Nanobody design against a Desulfofundulus thioredoxin-like fold domain-containing protein

Target sequence: MGKRVNILIFGTTPPCQKCLQAEKEARQAAARFPPGEVAVEKQDALSETGQKYGIVITPAVVMNGRVVSAGRLLKEPELVELIRKEMGD

Starting nanobody, numbered sequentially along the chain: QVQLVETGGGLVQAGGSLRLSCATSGFILSEYDTGWYRQAPGKERELVASINDDGDLYYADSVKGRFTISRDNAKNTISLEMNSLKPDDTAVYYCNIQGWLRLGLGNWGQGTQVTVSS

In silico complex, binder last:
Amino acid sequence: MGKRVNILIFGTTPPCQKCLQAEKEARQAAARFPPGEVAVEKQDALSETGQKYGIVITPAVVMNGRVVSAGRLLKEPELVELIRKEMGD
Amino acid sequence: QVQLVETGGGLVQAGGSLRLSCATSGFILSEYDTGWYRQAPGKERELVASINDDGDLYYADSVKGRFTISRDNAKNTISLEMNSLKPDDTAVYYCNIQGWLRLGLGNWGQGTQVTVSS
């Protein structure tokens, strides 16, 4: 049984420039994997979920409950590598 | 103390030009992502243009080709040159820091009013 990867992308409302790009990069990275293996969800950094993870700077990326980036734009190639790592590859 | 103060707004006829200025202090401008936002009456505040710490630029589709954002780190100033103004550009314009929740989102300045008459 392969490990599914759930990615939360935290941004602001109105969005920051890097927040817009971070969502795009994450969705592009997820598309490199078979359907159903990687999910991407946008979250507001001020939401209850954002407070749970202590988000103070955007964009922030949470992968399967672990903060993997805060304030830094992760590009598609790095995200693909992080996803593979999370899957156990 | 972080401060961003907007100036340069005014009343202008459609097709005209304005240059907005944002005076910054209390932070190193080159190290932060910053941008211009606007809010028209009855509408939500929207991102108009931004410039990242690495110089990468963003423009909303509604202003592309008409507006130019620039940054002068030595003068601690962010500018928005607005050309070919339309009545739909009428709004209060704000500059702010992007990304840092405690610096930007809760700390909007008074803004500067831009009114474009037909």

All structures and binding outcomes here are computed, and none is measured.

Step 1. D33R + Y58E + G99N + L101M. In the starting binder, our first reference, Asp33 forms a salt bridge with target Lys18, and Tyr58 rests on target Gln17 and Leu20. In CDR3, Gly99 and Leu101 make backbone hydrogen bonds to target Thr58 and Val56, respectively. Predicted binding is greatly reduced, and no reliable pose emerges. Placing arginine opposite a lysine probably hurts, though any of the four replacements could contribute.

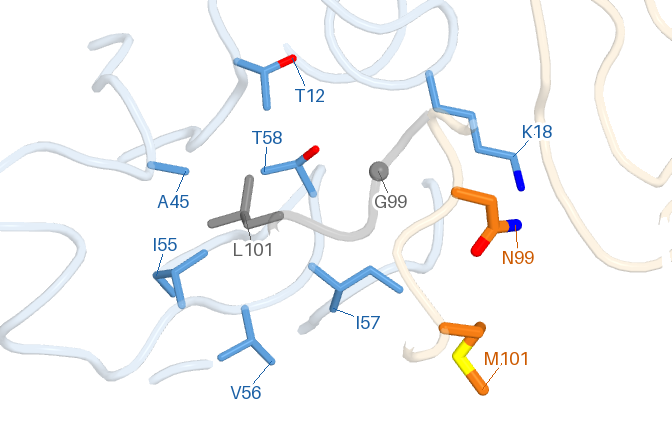
L101M and G99N laid onto the earlier pose near target Val56 and Thr58, with old side chains gray, new ones orange and target residues blue. Dashes in these pictures mark polar contacts in a single prediction; a bond that most other predictions lack is treated as absent in the text.

Step 2. I51P + L105S. Ile51 in CDR2 only grazes target Gln17, while Leu105 in CDR3 packs against target Leu46. This variant scores below the reference. Pro51 still grazes Gln17, and Ser105 merely brushes target Thr12 and Leu46. Serine is probably too short to cover the leucine, and proline may also strain the CDR2 strand.

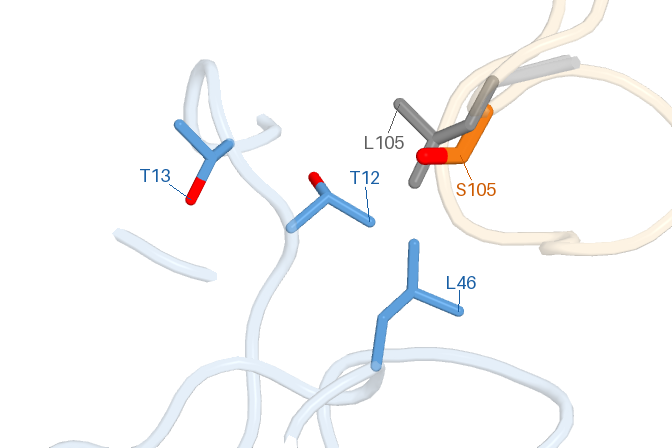
L105S beside target Thr12, Thr13 and Leu46.

Step 3. S50R + N52S + Y58A + L105V. Ser50 hydrogen-bonds to target Gln17, Asn52 lies at the edge of target Gln17 and Lys18, and Tyr58 and Leu105 cover target Leu20 and Leu46. The result is a large predicted loss, with no dependable placement. Arg50 may crowd the target helix, while the smaller side chains at 58 and 105 offer less packing surface.

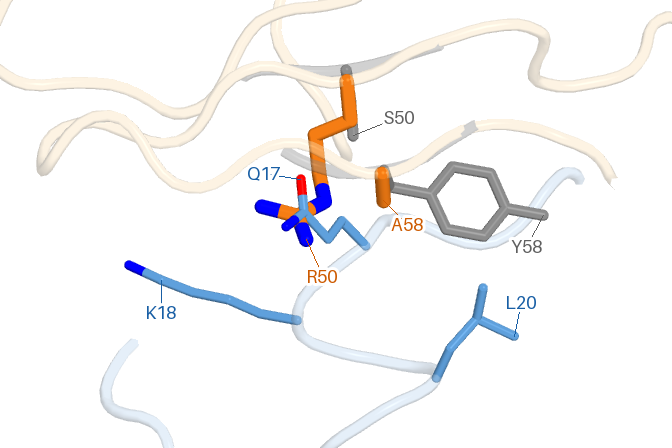
Y58A and S50R laid onto the earlier pose by target Gln17, Lys18 and Leu20.

Step 4. G99R + L101D. Both old residues pair with the target's backbone, at Thr58 and Val56, and Leu101 also packs on target Ala45 and Val56. The variant is a poorer predicted binder and cannot be positioned with confidence. Burying aspartate among nonpolar groups is likely costly, and arginine may fit badly in glycine's place.

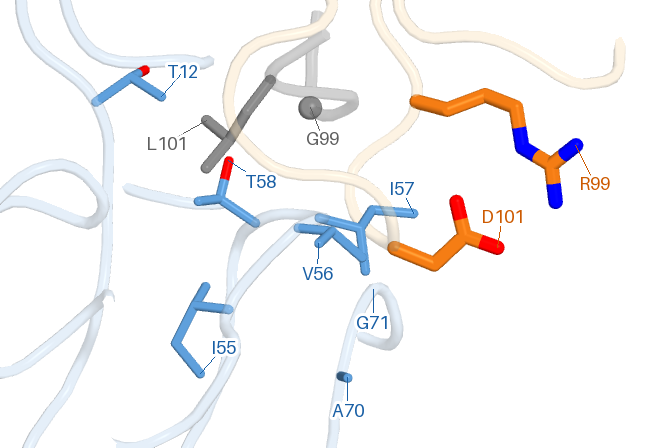
L101D and G99R laid onto the earlier pose along target Ile55 to Thr58.

Step 5. D33N + S50N + D53Y + Q98E. Asp33 and Asp53 both form salt bridges with target Lys18, Ser50 bonds to target Gln17, and Gln98 sits against target Cys16. Predicted binding is sharply reduced, leaving the pose uncertain. Removing both charge partners of Lys18 is a plausible cause, but the other two replacements cannot be excluded.

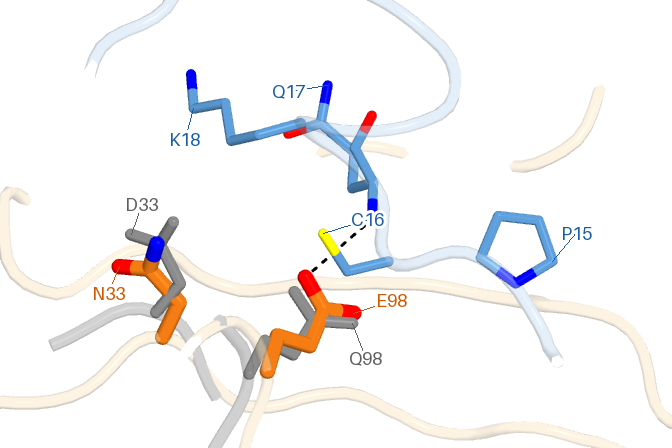
Q98E and D33N near target Cys16, Gln17 and Lys18.

Step 6. Q98I + L101F. Gln98 touches target Cys16, and Leu101 lies against target Ala45 and Val56. The pair scores far below the reference and yields no trustworthy complex. Shape may matter more than added hydrophobicity here: isoleucine branches close to the backbone, and phenylalanine brings a rigid ring.

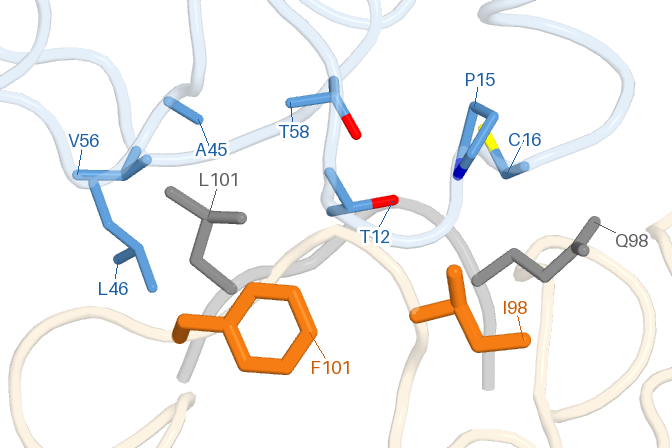
L101F and Q98I near target Cys16, Ala45 and Val56.

Step 7. N52D + L101I. Asn52 has only glancing contact with target Gln17 and Lys18, while Leu101 packs on target Ala45 and Val56. Predicted binding is improved, so this becomes the reference. Ile101 keeps those contacts and the backbone bond, and adds target Leu46, Ile55 and Thr58. Asp52 now rests on Lys18, and binder Ser50 packs on Gln17. A better nonpolar fit and extra negative charge near the lysine could both help.

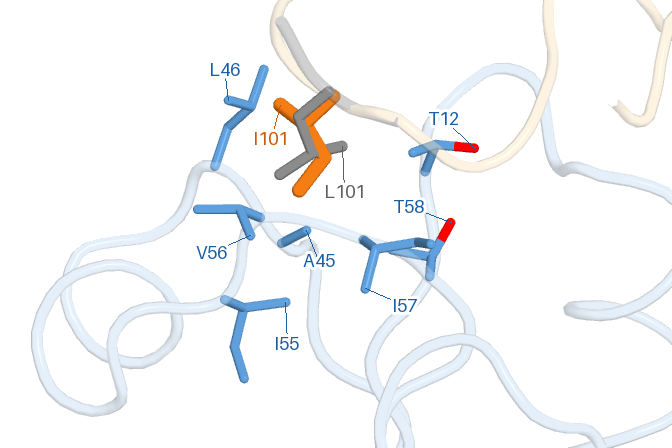
L101I among target Ala45, Leu46, Ile55, Val56 and Thr58.

Step 8. Y58R + L105R. Tyr58 covers target Gln17 and Leu20, and Leu105 now touches target Thr12 as well as Leu46. A large predicted loss follows, without a convincing pose. In this sequence the two arginines seem not to be accommodated, and there are no dependable contacts to show why.

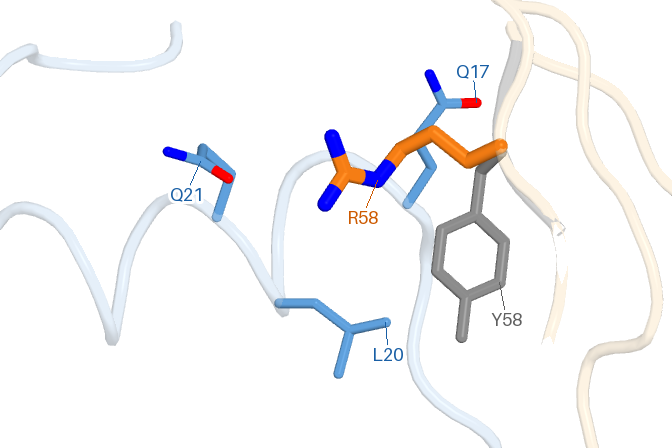
Y58R laid onto the earlier pose by target Gln17, Leu20 and Gln21.

Step 9. L57T + G104F. Leu57 in CDR2 just brushes target Gln17, and Gly104 in CDR3 has no lasting contact. This is a better predicted binder, and both replacements are carried forward. Phe104 lies across target Thr12, Thr13 and Pro14, while Thr57 stays peripheral. Framework Tyr37 gains a hydrogen bond to the backbone of target Pro15, and binder Leu105 leaves Thr12. Aromatic rings pack well against proline, so Phe104 is the likelier contributor, although it is not tested alone.

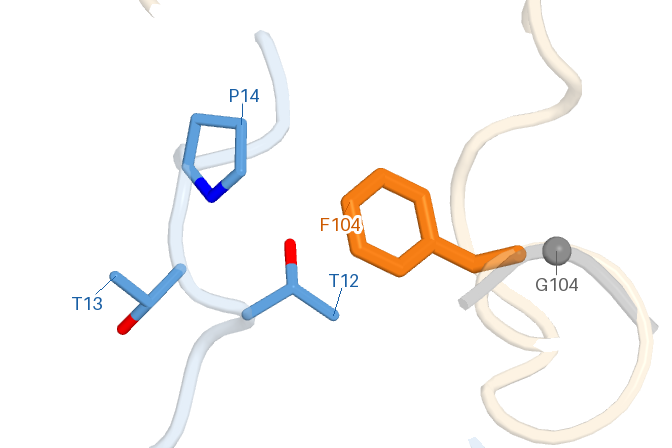
G104F beside target Thr12, Thr13 and Pro14.

Step 10. S50A + Y58W + I101R + F104P. Ser50 and Tyr58 engage target Gln17, Ile101 fills the patch around target Val56, and Phe104 covers target Thr12 to Pro14. Predicted binding is greatly reduced, and the pose shifts. Trp58 keeps tyrosine's contacts, but Ala50 and Arg101 only skim the target and Pro104 has no stable contact. Binder Asp33 and Asp52 stop packing on target Lys18, and Tyr37 loses its hydrogen bond. Giving up both hydrophobic CDR3 anchors probably explains much of this.

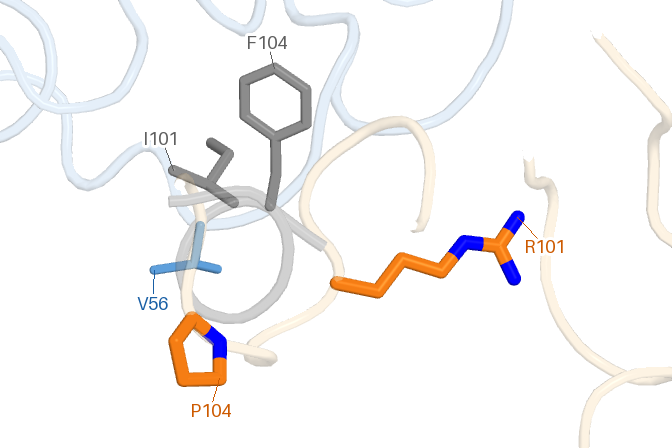
I101R and F104P with target Val56, the old binder laid onto the new pose.

Step 11. D52T + G99V. Asp52 packs on target Lys18, and Gly99 hydrogen-bonds through its backbone to target Thr58. The variant scores far below the reference. Val99 keeps those bonds and adds packing on target Ile57, but Thr52 hardly reaches the target. Binder Asp33 loses its packing on Lys18, Asp53 its salt bridge, and Tyr37 its bond to target Pro15. A side chain at 99 may nudge the binder out of position, or the lost charge at 52 may matter.

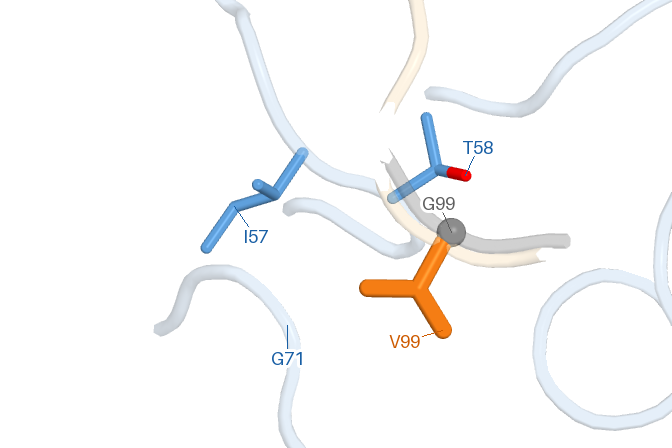
G99V near target Ile57, Thr58 and Gly71.

Step 12. Y58R + W100N + L105R + G106D. Tyr58 rests on target Gln17 and Leu20, Trp100 on target Ile57, and Leu105 on target Leu46, while Gly106 makes no regular contact. The outcome is a predicted gain and a new reference. Arg58 packs on Gln17 and Arg105 on Leu46, presumably using their long aliphatic stems. Asn100 only grazes target Val56, and Asp106 stays clear. Binder Leu47 picks up Gln17, and Ile101 trades target Ile55 for Leu46, while Asp52 and Asp53 loosen from target Lys18. These contacts do not readily explain the gain. The same two arginines accompany a large predicted loss in step 8, so the surrounding sequence evidently matters.

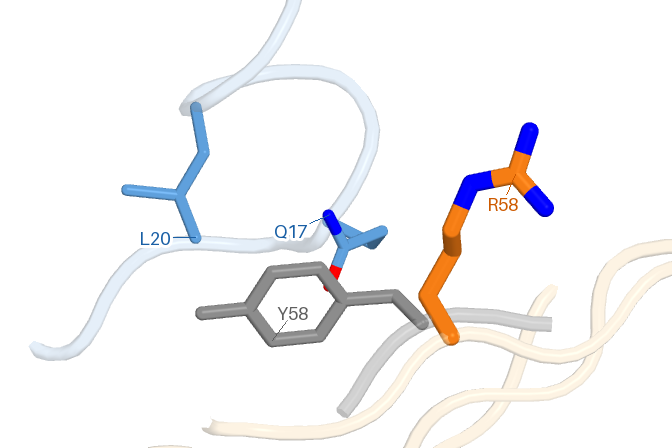
Y58R beside target Gln17 and Leu20.

Step 13. D52T + G99K. Asp52 now only skims target Lys18, and Gly99 still bonds to target Thr58. Predicted binding is much reduced. Thr52 also skims the lysine and Lys99 keeps the backbone bonds, so the contacts leave the loss unexplained. Glycine's backbone freedom or aspartate's charge may be what is missing.

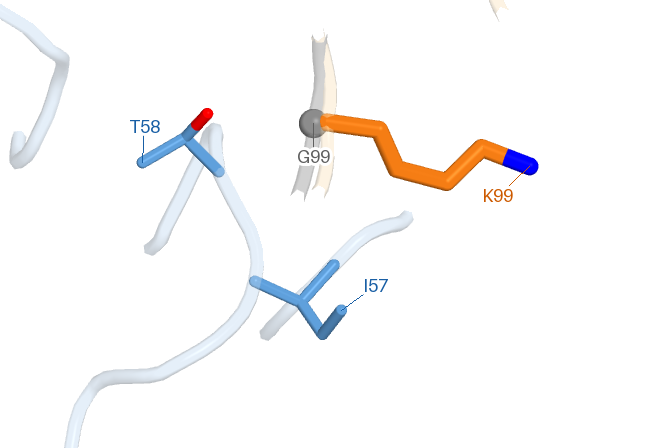
G99K near target Ile57 and Thr58.

Step 14. D33E + R58T. Asp33 in CDR1 holds its salt bridge with target Lys18, and Arg58 packs on target Gln17. This is a poorer predicted binder. Yet Glu33 keeps the bridge and adds packing, while Thr58 of the binder both packs on and hydrogen-bonds to Gln17. Extra contacts do not guarantee a better prediction, and these offer no clear reason for the drop.

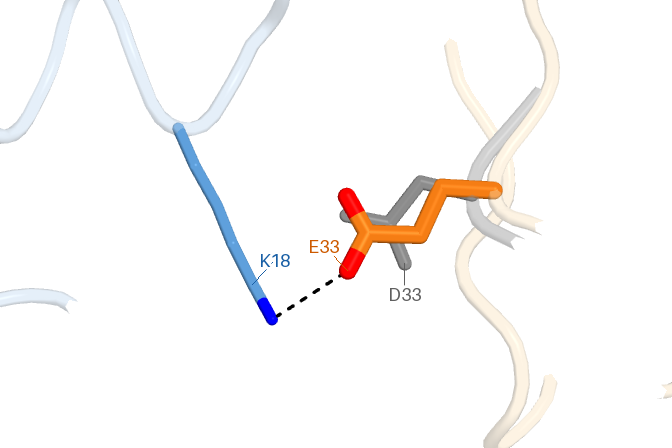
D33E beside target Lys18.

Step 15. D52E + G99K + N100F + I101L. Asp52 and Asn100 lightly touch target Lys18 and Val56, Gly99 bonds to target Thr58, and Ile101 packs on target Ala45, Leu46, Val56 and Ile57. The predicted loss is large. Glu52 packs on Lys18, Phe100 on Ile57, and Lys99 reaches Ile57 and target Gly71. However, Leu101 misses Ile57, and framework Tyr37 and Trp108 lose their contacts with target Pro15 and Pro14, respectively. A bulkier CDR3 may be pulling the framework off the proline loop.

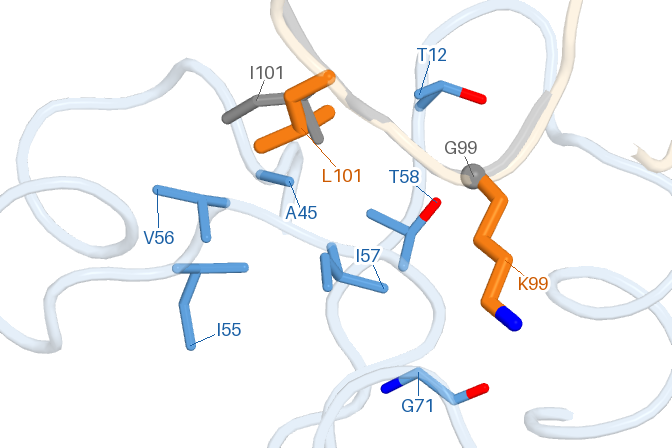
I101L and G99K near target Ala45, Val56, Ile57, Thr58 and Gly71.

Step 16. D52Q + Q98I. Asp52 is at the fringe of target Lys18, while Gln98 packs on target Cys16 and now hydrogen-bonds to the backbone of target Gln17. The variant scores far below the reference, with no well-defined pose. Isoleucine cannot supply that side-chain bond, which is a likely cost, though position 52 also loses its charge.

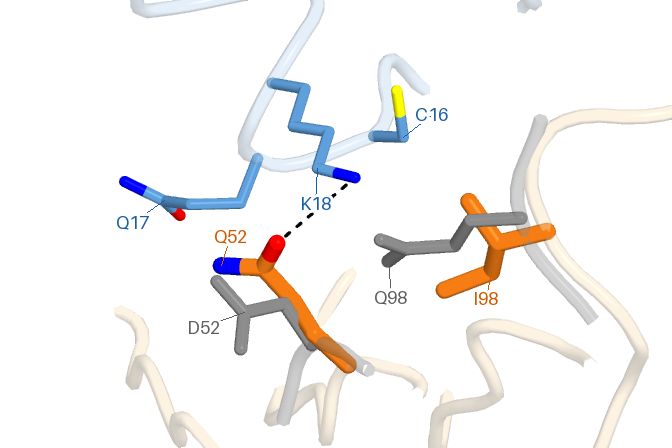
Q98I and D52Q near target Cys16, Gln17 and Lys18.

Step 17. Q98M + I101N. Gln98 engages target Cys16 and Gln17, and Ile101 occupies the nonpolar patch around target Val56. Predicted binding is greatly reduced, and the placement is unreliable. Methionine lacks glutamine's amide, and asparagine brings an amide into a hydrophobic site, so both may be mismatched.

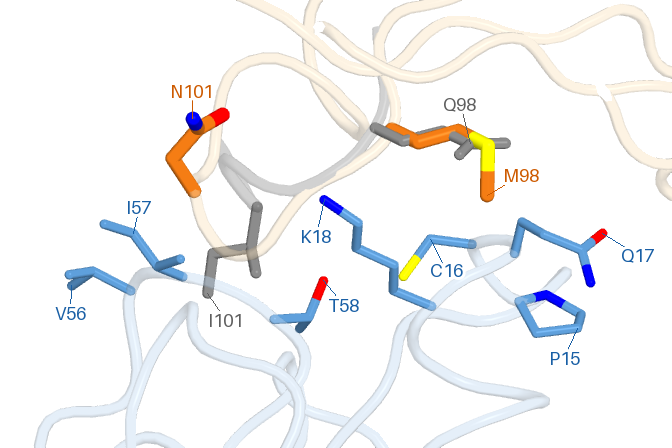
I101N and Q98M laid onto the earlier pose near target Cys16, Gln17, Val56 and Ile57.

The best design overall comes from step 12 and carries N52D + L57T + Y58R + W100N + L101I + G104F + L105R + G106D. It is a far better predicted binder than the start, with a confidently modelled interface.

Final sequence: QVQLVETGGGLVQAGGSLRLSCATSGFILSEYDTGWYRQAPGKERELVASIDDDGDTRYADSVKGRFTISRDNAKNTISLEMNSLKPDDTAVYYCNIQGNIRLFRDNWGQGTQVTVSS

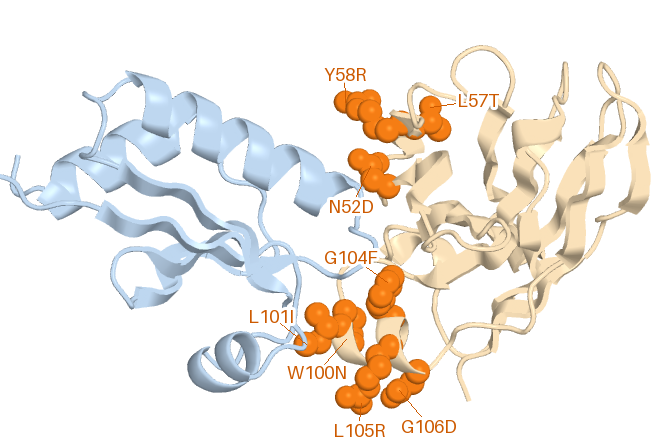
The whole final complex, with the target pale blue, the binder pale orange and side chains that differ from the start as orange spheres.

The predictions favor a CDR3 that pairs its backbone with target Val56 and Thr58, using glycine at binder position 99 and isoleucine at 101 to fill the patch of target Ala45, Leu46, Val56 and Ile57. The target's Thr12 to Pro15 loop suits an aromatic Phe104, supported by framework Tyr37, Arg45 and Trp108. Binder position 105 appears to need enough length to reach target Leu46, as leucine and arginine do.

Around the target helix, the predictions favor Gln98 against target Cys16 and the Gln17 backbone, with binder Leu47, Ser50 and Arg58 packing on Gln17. Target Lys18 is best met by Asp33, with Asp52 nearby.

They disfavor replacing Gln98 or Gly99, putting polar or charged side chains at 101, and stripping acidic residues from around target Lys18. Every step changes several residues at once, so these preferences are inferences from combinations.